Tuning a nanobody against a bacterial reductase-like protein

The starting design is a nanobody modelled with its long third binding loop, CDR3, spread across the loops and helices of its target, a bacterial pyrroline-5-carboxylate reductase catalytic N-terminal domain-containing protein. All structures and outcomes here are computed predictions, not lab measurements.

Target sequence: MKHKIIIIGTGNVGSALNKGLARAGYEVRAVKKGEIAGDVSWADVIVLAIPFGAVQDVARELKTAADGKIVVDVTNALTPEMQLAMGFTTSGAEELQKALPRAHVVKSFNTVFAQHMSDGLVAGQQLTVFAAGDNETARNVVLELGKAIGFDAIDGGPLQNARQLESLGYFNIQLGYVLGNGTDIGFKLLH

Starting nanobody: DVQLVESGGGLVQPGGSLRLSCVASGFTFEKSIVGWVRQAPGKGLEWVSYITQLDITRYADSVEGRFAISRDNAKNTLYLQMNRLKPEDTAVYYCAKEYDWIFGYDDDLSDIAGQGTQVTVSS

The two are predicted to dock like this:
């Protein structure tokens, strides 16, 4: 039986992940960030597809409802001025883990533009996605989600590596939006 | 406080043109990515275009070749020149500074600072 997934966030990122996971046969529910009452207990996996600035408020709303569950942080940890928010001594995902100490936080999908999250492809070529988290079982569940969508899913190791993934996601944004390459791009690990 | 004031909407025939303006205040306009989103009747928000602080422009497929975004940093003003308008371009158009809209993490209209300007394309 496949995991039950709640996606918090109904923008293009949340909608693309919903589409990709539903197509892969997962039971998926999606809610807006202000509407999460009720159904978190149903889910095994909580996906945070929300603005980074909303993460701490959503964590407070979740409280103990996230205990023992996998929480996937797909956010870009950026300031309102579009700078990397956390530097190199912590990460958005590590701060989320502190806010939800009994959840299993996994950083993933932030290195992929929304239009490619539903199938893991750019121009027919498979993109790479990474998952970093301290609980090995939770990390492997997220890798399976990425694989089921269509990505080459690569183990990113402990949650501390979210620092690197957040920097890589930021560079993806710089390449696509600021430096003019557009969003029909992505990363591929040759291995 | 961030303020974005849109203007220039109106009723236009198919094939016509409009130029939207957005006057910005409350942030460093010349260092920001700014853009346009729209909401057609009964539909969600659709990203239209953005322009970066390096004057690099991007457009949704539905408007590319017909719409042109530009900015005047001296006037803190963002423009959208809309040509060869079609009935499906009918929407309320909002200018946005919130990059989470552009990146697809936000779809909440209450996070947009402006009131929008109505564009109606009809015979």
């Amino acid at each position: 039986m496949k995991h039950k997934i709640i996606i918090i966030g109904t923008g293009n990122v949340g909608s693309a992940l919903n589409k990709g996971l539903a197509r892969a046969g997962y039971e998926v529910r999606a809610v807006k960030k202000g509407e999460i009452a009720g159904d978190v207990s149903w889910a095994d996996v909580i996906v945070l597809a929300i603005p980074f600035g909303a993460v701490q408020d959503v964590a407070r709303e979740l409280k103990t409802a996230a205990d023992g569950k996998i929480v996937v942080d797909v956010t870009n940890a950026l300031t309102p001025e579009m700078q990397l928010a956390m530097g190199f001594t912590t990460s958005g995902a590590e701060e989320l883990q502190k806010a939800l100490p009994r959840a299993h936080v996994v950083k993933s999908f932030n290195t992929v533009f929304a239009q490619h999250m539903s199938d893991g492809l750019v121009a027919g070529q498979q993109l790479t996605v990474f998952a970093a988290g301290d609980n090995e079982t939770a990390r492997n569940v997220v890798l399976e989600l990425g694989k089921a969508i269509g990505f080459d899913a690569i183990d990113g190791g402990p949650l501390q590596n979210a620092r690197q993934l957040e920097s890589l996601g930021y560079f993806n944004i710089q390449l696509g939006y600021v430096l003019g390459n557009g969003t029909d791009i992505g990363f591929k690990l040759l291995h | 406080d961030v303020q974005l004031v849109e203007s220039g909407g109106g009723l236009v025939q198919p094939g016509g043109s409009l130029r939207l303006s957005c006057v910005a205040s409350g942030f460093t306009f010349e260092k920001s990515i700014v853009g346009w989103v729209r909401q057609a009747p009964g539909k969600g928000l659709e990203w239209v275009s953005y322009i970066t602080q390096l004057d690099i422009t991007r457009y949704a497929d539905s408007v590319e070749g017909r719409f042109a975004i530009s900015r005047d940093n001296a006037k803190n003003t963002l423009y959208l020149q809309m040509n060869r308008l079609k009935p499906e371009d009918t929407a309320v158009y909002y200018c946005a500074k919130e990059y989470d809209w552009i990146f697809g993490y936000d779809d909440d209209l209450s996070d947009i600072a402006g009131q929008g300007t109505q564009v109606t394309v009809s015979s």

Numbering runs sequentially along each chain, with no antibody scheme. The binder's Tyr105 sits in a pocket lined by target Val13, Ala49, Ile50, Pro51 and Val74 to Asn76. Nearby binder aspartates pair with target Lys32 and Lys33, while binder Tyr99 and Phe103 rest against target Met82.

The first step, T52L, ranks higher and becomes the working design. In the binder's second loop, threonine touched only target Val178, whereas leucine also reaches Tyr177. A larger nonpolar side chain probably suits this greasy stretch of helix, though contacts shift elsewhere too, and binder Asp111 loses its salt bridge.

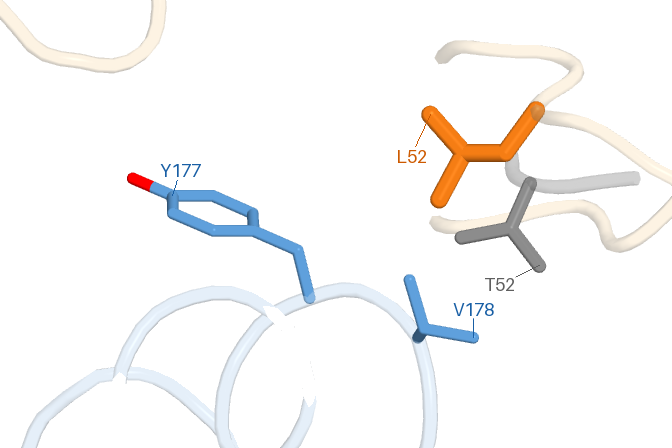
T52L beside target Tyr177 and Val178, with the old side chain gray, the new one orange and target residues blue. Each close-up shows one of several predicted models, with close polar atoms joined by dashes; the discussion ignores those that don't recur across predictions.

The swap D111E ranks about the same and is not kept. Neither acid holds a steady target contact at this end of CDR3, so the extra length appears to offer little.

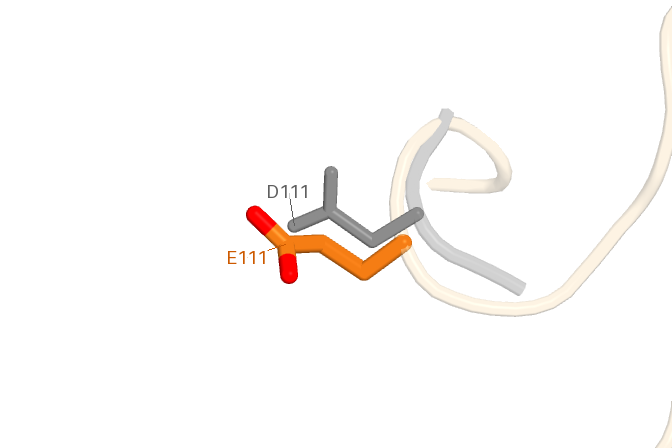
D111E, with no target residue near enough to be drawn.

With Y105Q, the design ranks far lower. Tyrosine filled its pocket and hydrogen-bonded to the backbone of target Val74; with glutamine, the nanobody cannot be placed reliably. A flexible amide is probably a poor substitute for a broad ring between mostly nonpolar walls.

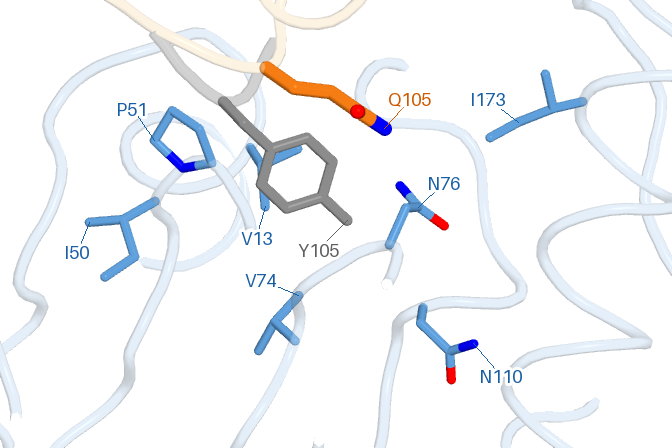
Y105Q among target Val13, Ile50, Pro51, Val74 and Asn76.

Next, Y99E/I102V/Y105H/D107L ranks far lower. These CDR3 swaps alter the pocket tyrosine along with residues that held the target's Leu78 to Met82 loop, Tyr177 and Lys32. No dependable arrangement emerges, and the blame cannot be divided.

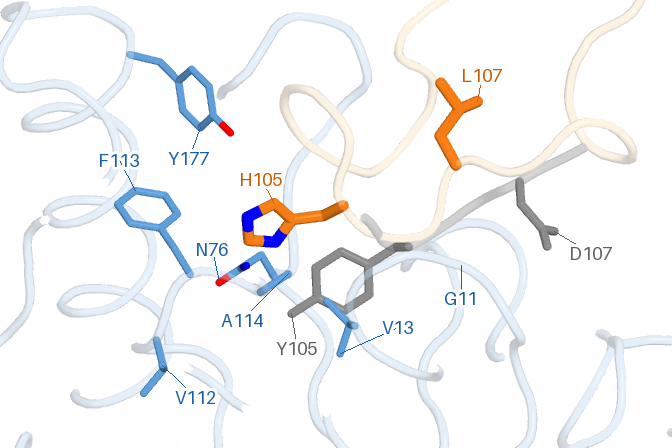
Y105H and D107L near target Gly11, Val13 and Asn76.

Q53V/I102V/F103V/G104F also lands far lower, with an uncertain pose. Binder Phe103 had nestled against target Met82, Ile173 and Tyr177, and binder Gly104 had bonded backbone to backbone with target Asn12 and Val13. Shrinking the former may leave a gap and enlarging the latter may cause crowding, but neither effect is isolated.

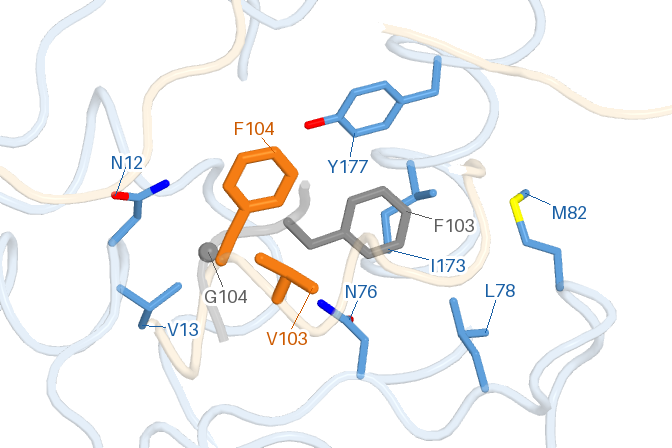
G104F and F103V with target Asn12, Val13, Met82, Ile173 and Tyr177.

The combination E30K/L52S/D100V/F103L ranks lower. Binder positions 52 and 103 both lose touch with target Tyr177, and position 100 leaves target Pro51. Position 30 has no steady contact either way. Thinner packing plausibly explains the drop, though no single swap can be blamed.

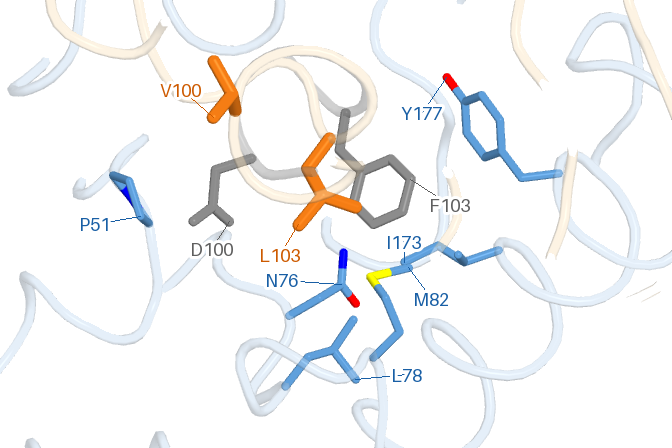
F103L and D100V with target Pro51, Met82, Ile173 and Tyr177.

G104S on its own ranks lower. Glycine lay backbone to backbone with target Asn12 and Val13, and serine leaves the placement in doubt. So close an approach may leave little room for any side chain.

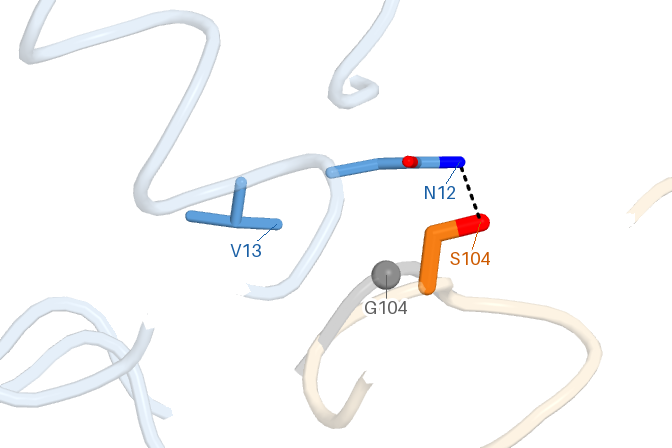
G104S next to target Asn12 and Val13.

After L52N/R58Q/I102L/D106M, the ranking is far lower. Binder positions 52, 58 and 102 all met target Tyr177, while binder Asp106 paired with target Lys33. Losing nonpolar packing and a charge pair could both hurt, but the new complex is too uncertain to tell.

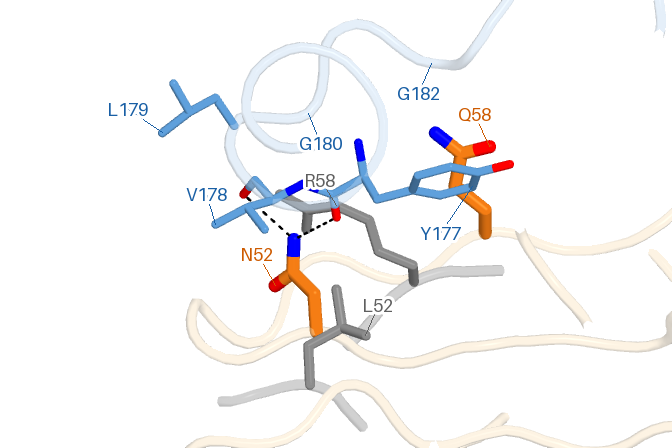
L52N and R58Q near target Tyr177, Val178 and Leu179.

Q53Y/Y99F/Y105L/D106P ranks far lower as well, and yields no trustworthy pose. On the binder, it replaces a glutamine bonded to target Glu81, strips the hydroxyl from Tyr99, removes the pocket ring and puts a rigid proline beside it. Any of these might contribute.

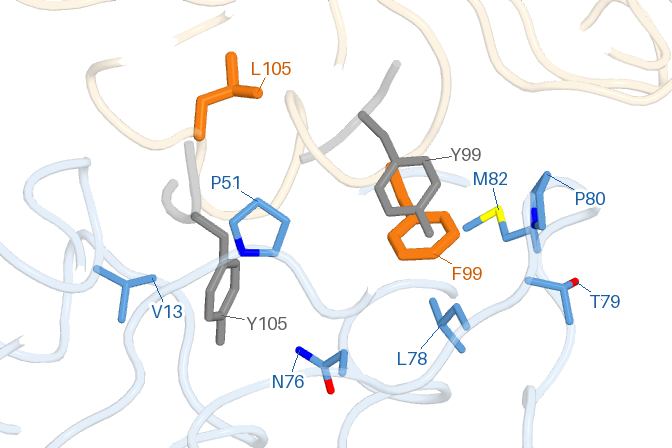
Y105L and Y99F with target Val13, Pro51, Leu78, Thr79 and Met82.

The swap D107Y ranks higher and joins T52L in the working design. Aspartate had a hydrogen bond to target Thr10 and a salt bridge to Lys32, yet tyrosine only grazes target Lys33 and Pro51. These local contacts do not explain the gain. The binder may settle differently, since its Tyr50 now engages target Tyr177 and its Glu98 meets target Pro80.

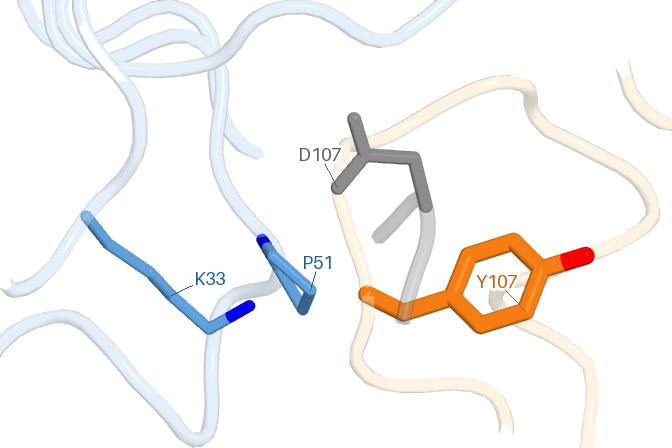
D107Y near target Lys33 and Pro51, with the old binder laid onto the new pose.

D100E moves the ranking higher and is carried forward. Glutamate keeps the contact with target Pro51 and adds a hydrogen bond to the backbone of target Phe52, probably thanks to its longer reach. Binder Gln53 also picks up target Met82 and Tyr170, while binder Tyr50 lets go of target Tyr177.

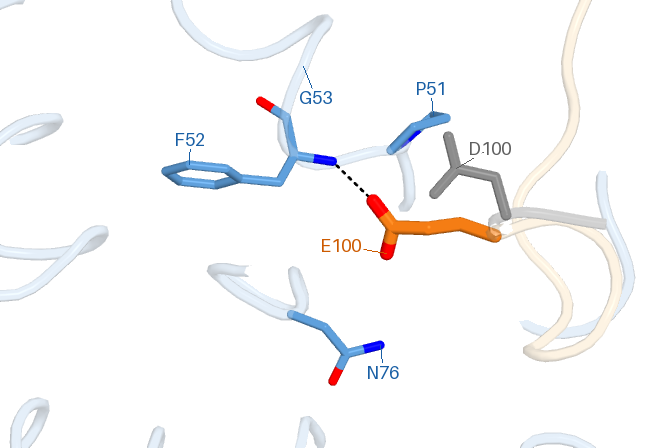
D100E beside target Pro51, Phe52 and Gly53.

With K31R/Y99L/Y105F/D111K, the design ranks far lower and its placement becomes unreliable. Binder position 105 loses the hydroxyl suited to bonding with target Val74 and Asn76, and position 99 loses its ring. Binder Asp111, by now paired with target Lys33 again, turns positive and could be repelled. These effects cannot be separated.

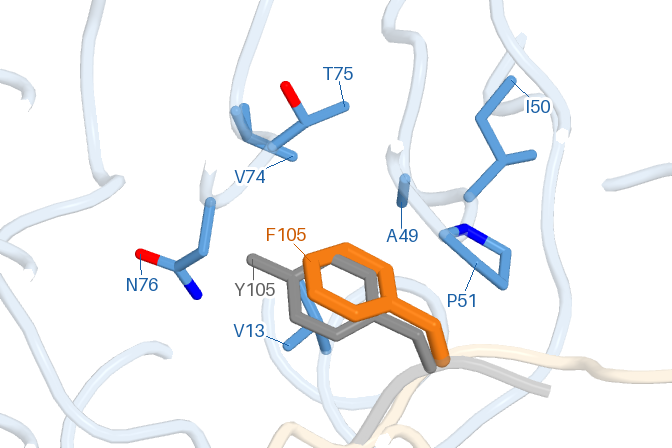
Y105F among target Val13, Pro51, Val74 and Asn76.

I56K/R58Q/W101F/I102L ranks higher, and all four swaps enter the working design. Binder Lys56 leans on target Val178, and binder Gln58 lies against target Tyr177 and bonds to its backbone, where their predecessors made only glancing contact. Binder Leu102 keeps a backbone hydrogen bond to that tyrosine and adds packing, while position 101 still has no steady partner. A closer fit around the helix end is the likely benefit, with the credit belonging to the group.

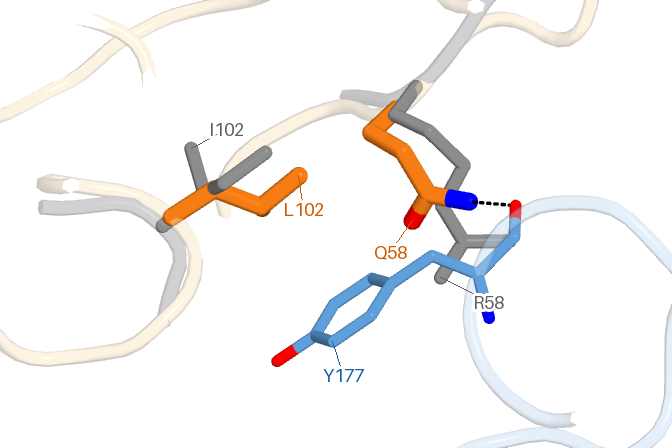
R58Q and I102L around target Tyr177.

Y107L leaves the ranking about level, so tyrosine stays. Leucine gives up the contact with target Pro51 at no clear cost. This suggests that the earlier gain here owed more to removing aspartate than to adding a ring.

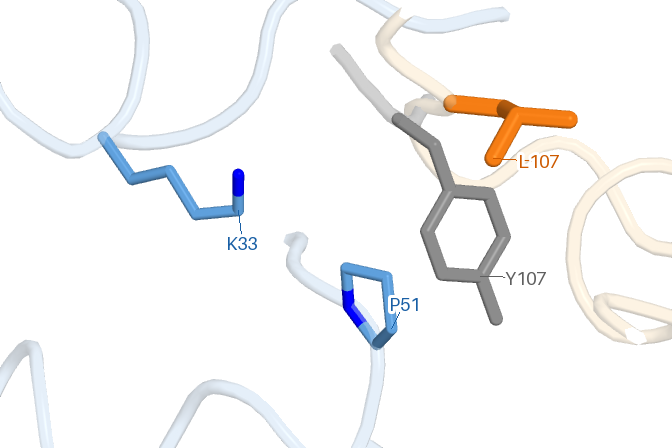
Y107L near target Lys33 and Pro51.

L102F ranks far lower. Leucine sat against target Tyr177 and bonded to it through the binder's backbone, but phenylalanine gives no convincing pose. A site that accepts isoleucine and leucine may be too tight for a rigid ring.

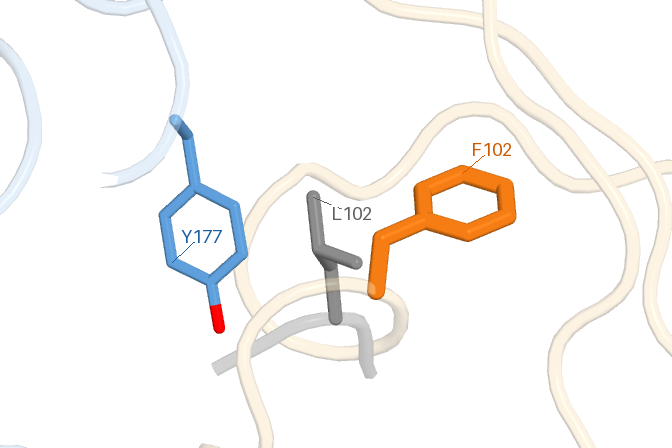
L102F beside target Tyr177.

The step G104L sends the ranking far lower. Leucine presses against target Asn12 and keeps that backbone hydrogen bond, but the one to target Val13 disappears, as does the salt bridge from binder Asp108 to target Lys33. As with serine, a side chain seems to obstruct the close approach that glycine allows.

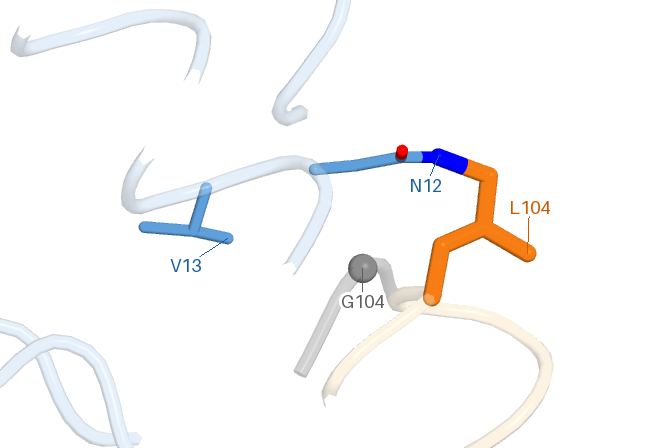
G104L next to target Asn12 and Val13.

For E100I, the result is a far lower ranking, with no secure placement. Isoleucine's side chain cannot replace glutamate's hydrogen bond to target Phe52, and branching close to the backbone may also fit poorly beside target Pro51.

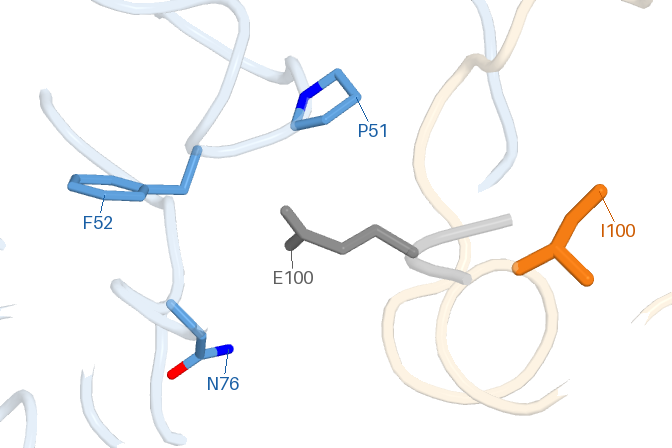
E100I near target Pro51, Phe52 and Asn76.

D111N ranks lower and is set aside. The neutral amide is similar in size to aspartate but loses the salt bridge to target Lys33. Charge therefore seems to matter, consistent with glutamate being tolerated earlier, although that design lacked the bridge.

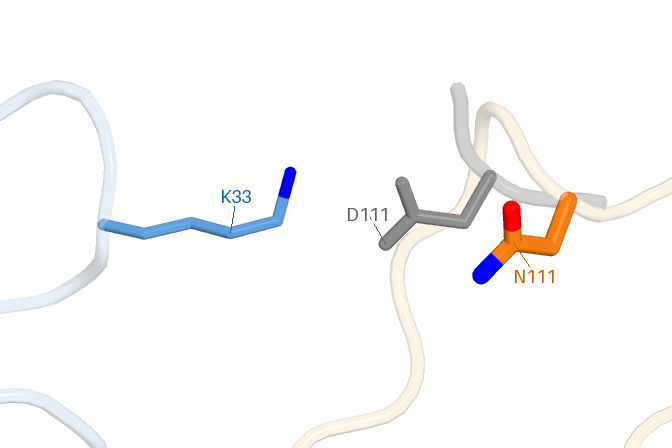
D111N beside target Lys33.

The best design overall carries T52L/I56K/R58Q/D100E/W101F/I102L/D107Y. It ranks far higher than the start, and its interface is predicted with confidence.

Final nanobody: DVQLVESGGGLVQPGGSLRLSCVASGFTFEKSIVGWVRQAPGKGLEWVSYILQLDKTQYADSVEGRFAISRDNAKNTLYLQMNRLKPEDTAVYYCAKEYEFLFGYDYDLSDIAGQGTQVTVSS

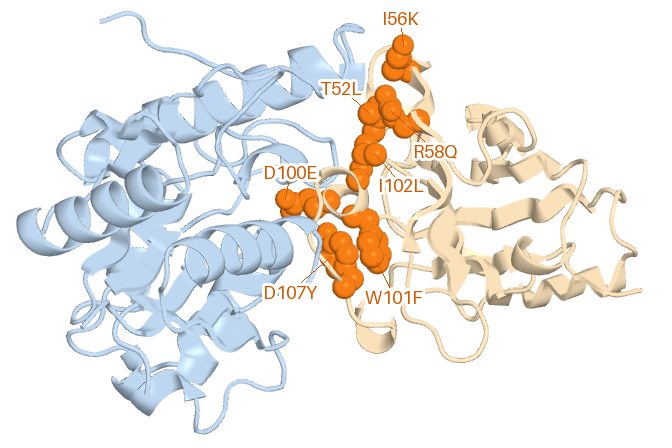
The whole final complex, with the target pale blue, the binder pale orange and side chains that differ from the start as orange spheres.

The predictions favor a binder anchored by CDR3, with tyrosine at 105 to fill the pocket and glycine at 104 to meet the backbone of target Asn12 and Val13. They prefer glutamate at binder position 100 to reach target Phe52, and an acid at 111 facing target Lys33. Binder Tyr99 and Phe103 cover the area around target Met82 and look worth keeping, though neither was changed alone.

Around target Tyr177 and Val178, they favor leucine at binder position 52 and, as a group, Lys56, Gln58 and Leu102, which arrived with Phe101. Position 107 takes tyrosine or leucine in preference to aspartate. For predicted binding, the things to avoid in the binder are a side chain at 104, loss of the tyrosine at 105, phenylalanine at 102, isoleucine at 100 and removal of the negative charge at 111.